The starting design was an 82-residue minibinder modelled against a Smr domain-containing protein from Lactuca, possibly just one domain of that protein.

Target sequence: MRQHRDDYKKYRHNANQHWKIQKSLVEQARNEYASGKWDDGVTLSDQARMWKEKAEQADEKASQDIFDSRNKNNVVDLMTIDLHGQHVKEGMTILKYHLAFGVYGRSLRRLRVITGYGSGGTGQSMLKQAVVDLLKTEKFEWEKENEGSLLIKFDMKKRKLGFVKL

Starting binder sequence: LQKKVLKFADEFFEDTDLDGHAQFAMKRVAMKVVEEVLKEFPDDDEDEKYEKAKKKTKKKFKLLGILVKAIQKKLDDDDDDN

The binder laid its second and third helices across the target's aromatic Y97 and F101. On helix 2, H21 hydrogen-bonded to target S63, F24 rested against target F67, and R28 bonded to the target backbone. Helix 3 supplied a hydrophobic stripe of L64, L67, V68 and I71, beyond which binder D77 and D79 formed salt bridges with target K165 and K89, respectively. All structures and effects on binding described here were computed, not measured.

## Design 1: H21K+E35D+L67I

H21K+E35D+L67I scored about level with the starting design, which remained the current lead. Lysine at 21 kept the hydrogen bond to target S63, though it no longer lay against target F67. Isoleucine at 67, as large and hydrophobic as leucine, still met target F101 and Y104 and added A100. Position 35 had no lasting contact with either acidic side chain.

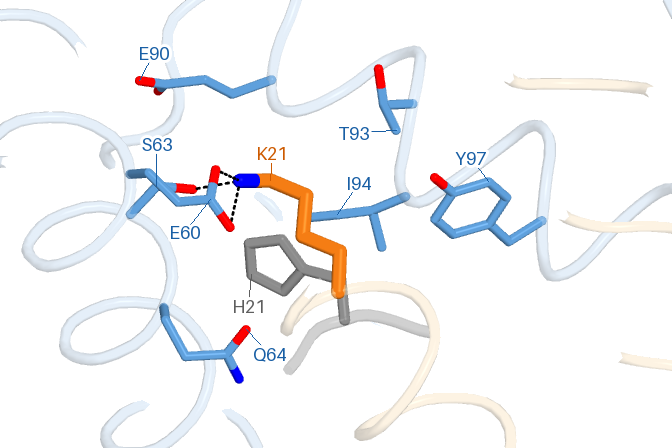
H21K near target S63, Q64, I94 and Y97, with the old side chain gray, the new one orange and target residues blue. These views use one predicted model apiece and draw its polar contacts as dashes; the text counts only contacts that most of the models share.

## Design 2: D19Y+L67Y+K74F

D19Y+L67Y+K74F came out far behind in the prediction. Binder loop position 19 lost its hydrogen bond to target Y97, and tyrosine at 67 traded target F101 for L166. Phenylalanine at 74 lay against target F163 and K165, but the binder shifted and helix 2 shed contacts. The lost holds on the central aromatics may have mattered most.

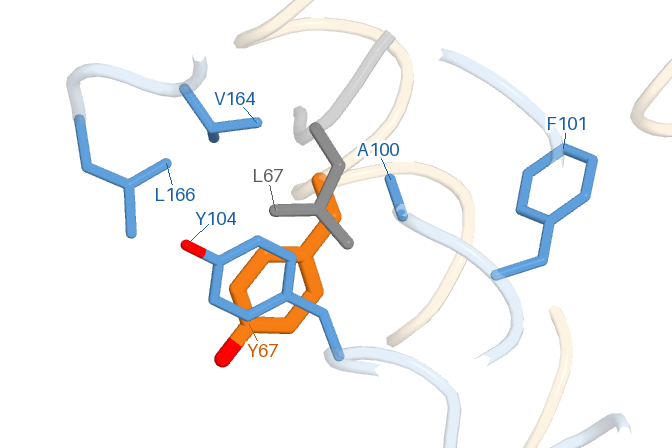
L67Y beside target F101, Y104 and L166.

## Design 3: L6A+L64I

With L6A+L64I, the design scored far below the current lead and could not be placed reliably on the target. L6, on helix 1, had only grazed target V75, while L64 had leaned on target F101. Shortening L6 might have loosened the binder's own fold, but there were no dependable new contacts to explain the result.

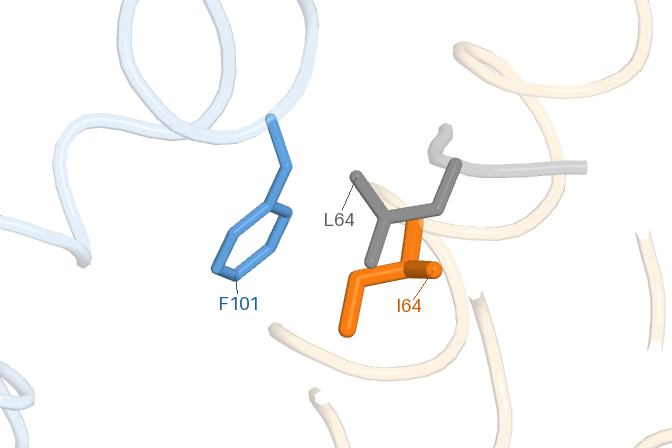
L64I next to target F101.

## Design 4: A25I+L67V

A25I+L67V fell far behind in the prediction. The larger side chain at 25, on helix 2, added target Y97 to its contacts with H98 and F101, while the shorter valine at 67 kept only target Y104. Binder H21 and F24 both lost packing. Crowding beneath helix 2 and a gap beside target F101 were both plausible causes.

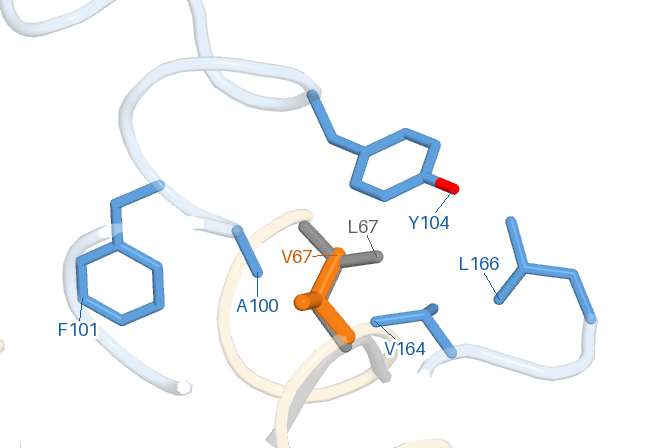
L67V with target A100, F101 and Y104.

## Design 5: H21R+R28K+L67A

The prediction put H21R+R28K+L67A far below the current lead. Arginine at 21 lost the hydrogen bond to target S63 and retained only target I94. Lysine at 28, lacking arginine's broad hydrogen-bonding group, gave up the bonds to the target backbone. Alanine at 67 hardly reached the target, so both interface helices had lost some grip.

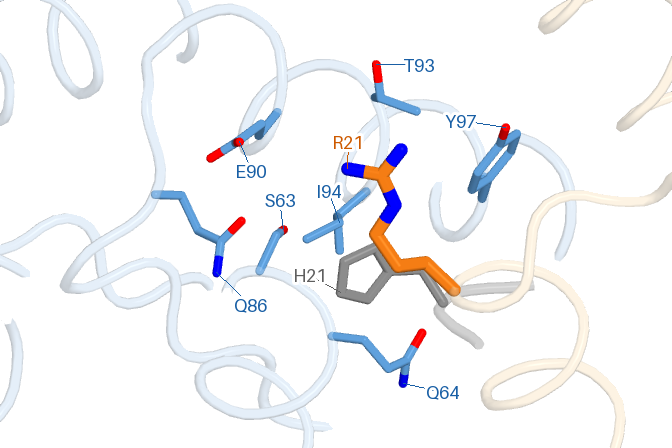
H21R among target S63, Q64, I94 and Y97.

## Design 6: K32M+A70V+D77S

K32M+A70V+D77S made little difference in the prediction and was not kept. Methionine at 32, on helix 2, exchanged target L78 for M79, S107 and L108, and valine at 70, on helix 3, settled against target V164 and K165. Serine at 77 dropped the salt bridge, suggesting that it was either dispensable or offset by the new packing.

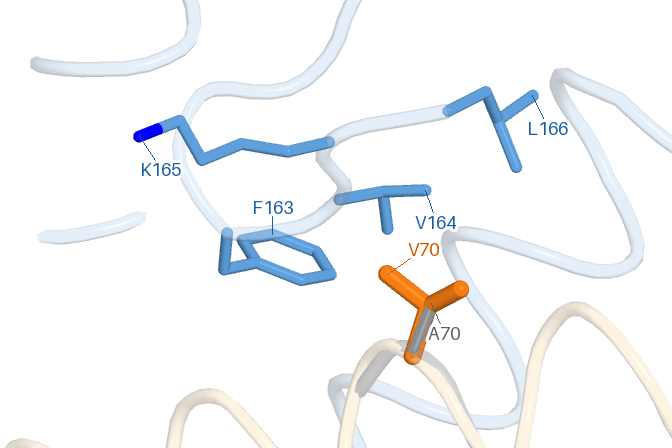
A70V alongside target V164, K165 and L166.

## Design 7: L67Y+A70T+K74L

L67Y+A70T+K74L scored far below the current lead. Tyrosine at 67 again left target F101, lying instead against target Y104, V164 and L166. Threonine at 70 met the same residues as valine had, and leucine at 74 kept target F163. The departure from F101 was a likely contributor, although binder D77 also lost its salt bridge.

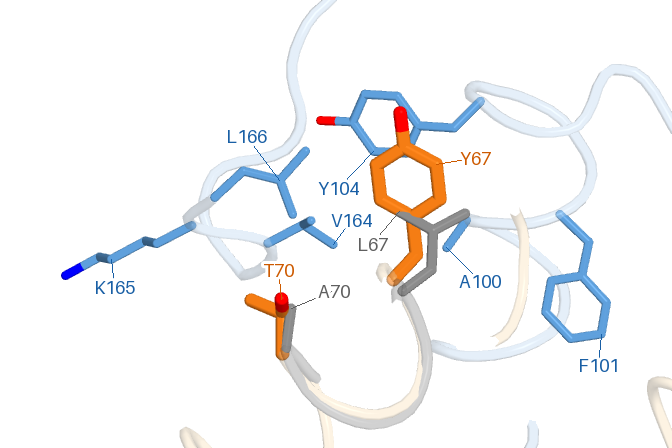
L67Y and A70T near target F101, Y104, V164 and K165.

## Design 8: D19N+L67K

D19N+L67K came out behind by a wide margin in the prediction. Asparagine preserved the hydrogen bond to target Y97 but not the packing. Lysine at 67 brought a charge to a hydrophobic patch and lost target F101, probably a poor exchange for leucine. The salt bridge to target K165 disappeared as well.

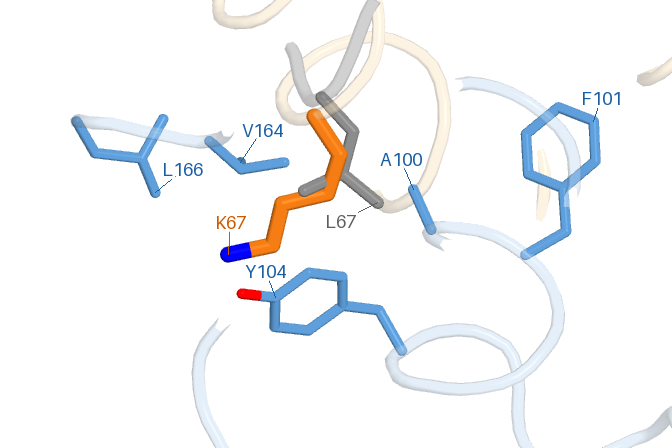
L67K beside target F101, Y104 and V164.

## Design 9: A70W+D77W

The tryptophan pair A70W+D77W scored far below the current lead. Both rings found partners: target Y104 and L166 for position 70, and target T93 and Y97 for position 77. However, neither position still touched target K165, and binder I71 lost target F163. So much bulk may have disturbed the seating of helix 3.

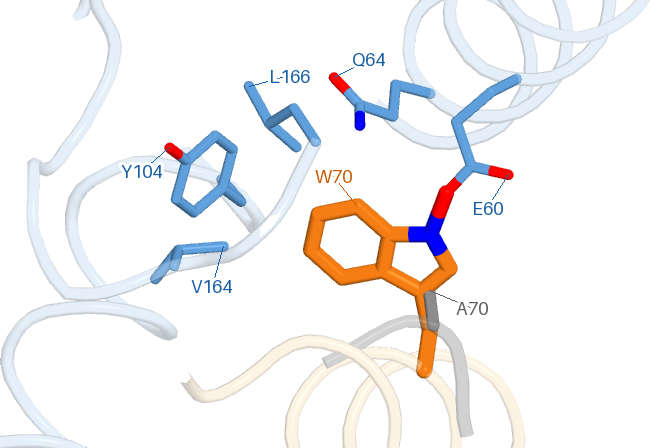
A70W with target Y104, V164 and L166, the old binder laid onto the new pose.

## Design 10: F24M+L67Y+Q72H

F24M+L67Y+Q72H came out behind in the prediction. Methionine at 24 kept target F67 but exchanged target N71 and V75 for Q64. Histidine at 72, on helix 3, maintained the hydrogen bond that glutamine had made to target Y97. Tyrosine at 67 once more missed target F101, and the salt bridge to target K89 broke; either loss could have contributed.

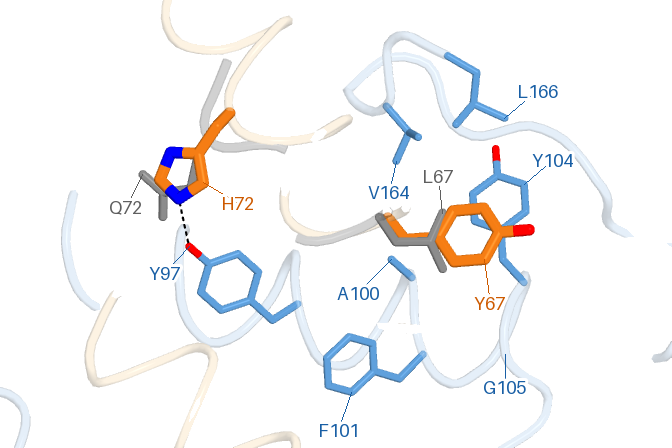
L67Y and Q72H near target Y97, F101, Y104 and L166.

## Design 11: L64I+K74Q+D77F

For L64I+K74Q+D77F, predicted binding was far below that of the current lead. Isoleucine at 64 still touched target F101, but glutamine at 74 only brushed target F163 and K165. Phenylalanine at 77 gave up the salt bridge without finding a stable partner. A looser hold on the target's C-terminal tail was a reasonable explanation.

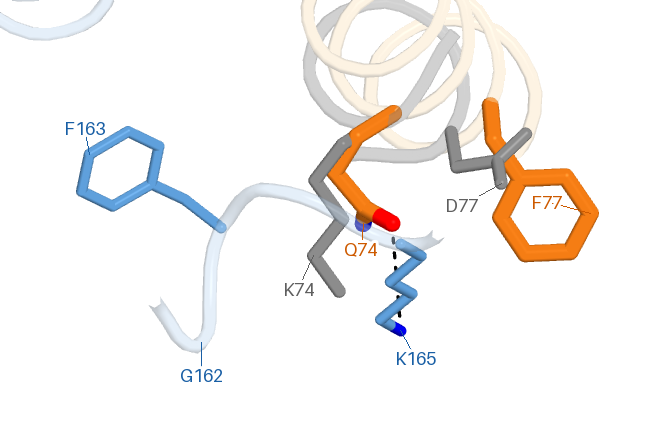
K74Q and D77F with target G162, F163 and K165.

## Design 12: V29Q+K32L+K74Y

V29Q+K32L+K74Y came out ahead in the prediction and became the current lead. On helix 2, glutamine at 29 rested against target F101, which valine had scarcely reached, and leucine at 32 moved from target L78 to S107 and L108. Tyrosine at 74 spanned target F163 and K165, as suits a ring that can lie against both aromatics and lysine's carbon chain. Binder K60 also gained a hydrogen bond to target S107. Broader packing probably helped, though no substitution could be credited alone.

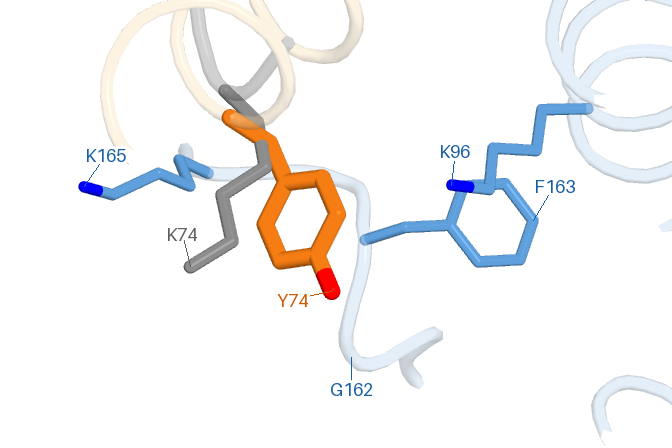
K74Y beside target K96, F163 and K165.

## Design 13: D19P+D81N

Added to that lead, D19P+D81N scored above it and was carried forward. Proline at 19 only skimmed target Y97, and both this position and binder Q72 lost their hydrogen bonds to it. Loop position 81 had no persistent contact before or after. The contacts did not explain the gain, though proline might have stiffened the loop before helix 2.

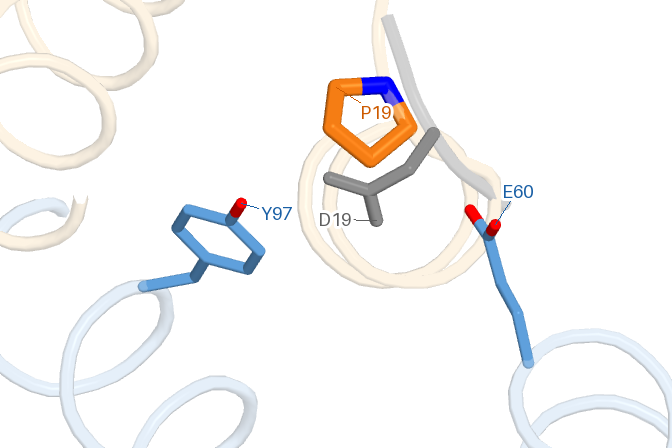
D19P near target E60 and Y97.

## Design 14: M26E+L67E+D79K

M26E+L67E+D79K landed far behind the current lead, with no trustworthy placement in the prediction. Binder M26 and L67 had both covered target F101, where burying glutamates would be costly. Lysine at 79 reversed the charge that had paired with target K89. Any of these mismatches could have disrupted the interface.

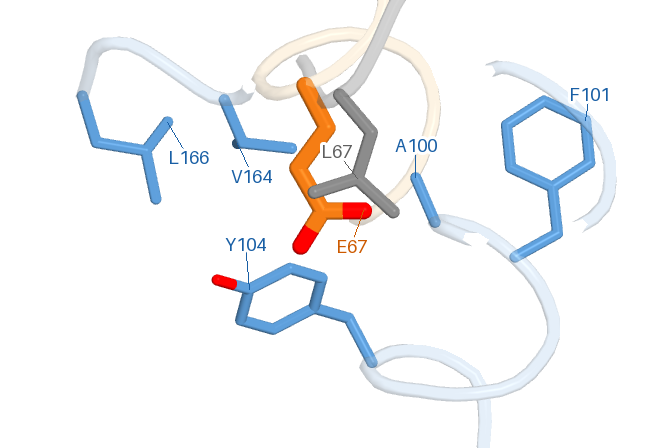
L67E with target F101 and Y104, the variant laid onto the earlier design's pose.

## Design 15: A22M+A70I

A22M+A70I scored far below the current lead. Methionine at 22, on helix 2, still met target Y97, but neighbouring binder H21 lost its hydrogen bonds to target S63 and Q64. Isoleucine at 70 swapped target K165 for L166. Added bulk at 22 may have displaced H21, outweighing the new packing gained by binder L6 and F24.

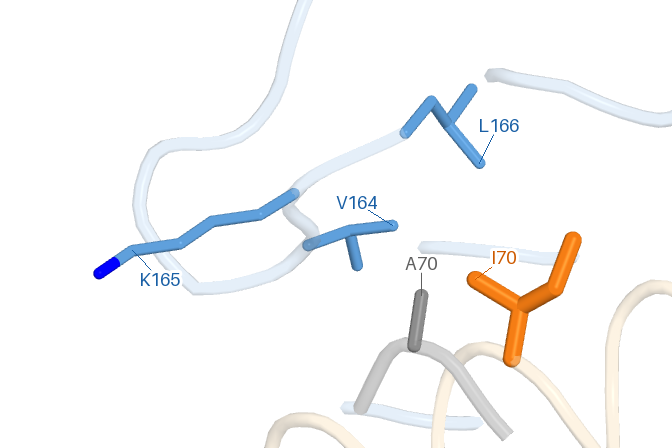
A70I alongside target V164, K165 and L166.

## The final design and what the target favored

The best was design 13, which carried V29Q+K32L+K74Y together with D19P+D81N. It came out far ahead of the starting design in the prediction, with a confidently modelled interface.

Final binder sequence: LQKKVLKFADEFFEDTDLPGHAQFAMKRQAMLVVEEVLKEFPDDDEDEKYEKAKKKTKKKFKLLGILVKAIQKYLDDDDDNN

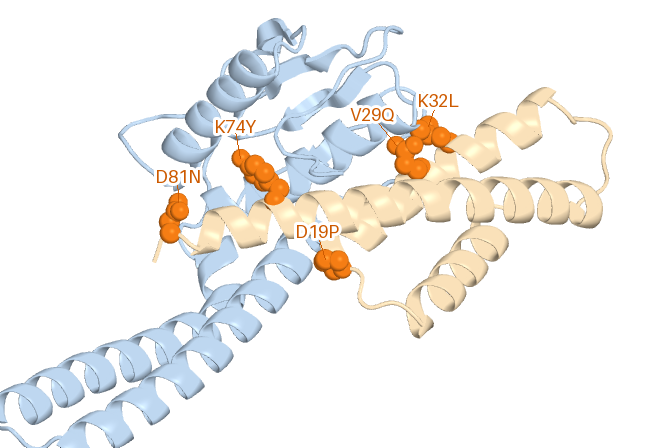
The whole final complex, with the target pale blue, the binder pale orange and side chains that differ from the start as orange spheres.

The predictions favored a hydrophobic face over target Y97 and F101, built from binder A22, A25, M26, L64, L67, V68 and I71. Position 67 appeared to need leucine or isoleucine, the only residues tried there that reached both target F101 and Y104. Designs with smaller, aromatic or charged replacements all fell behind, though always with other substitutions present.

Around that core, the favored arrangement kept hydrogen bonds from binder H21 to target S63 and from binder R28 to the target backbone, with binder F24 against target F67. Acidic residues at 77 and 79 faced target lysines, although one design lost the former without apparent cost. Predicted gains came as groups: glutamine at 29 with leucine at 32 and tyrosine at 74, then proline at 19 with asparagine at 81.

With the same caution about combined substitutions, the predictions argued against enlarging binder positions 22 and 25, going beyond valine's size at 70, placing large aromatics at 77, or bringing charge against target F101.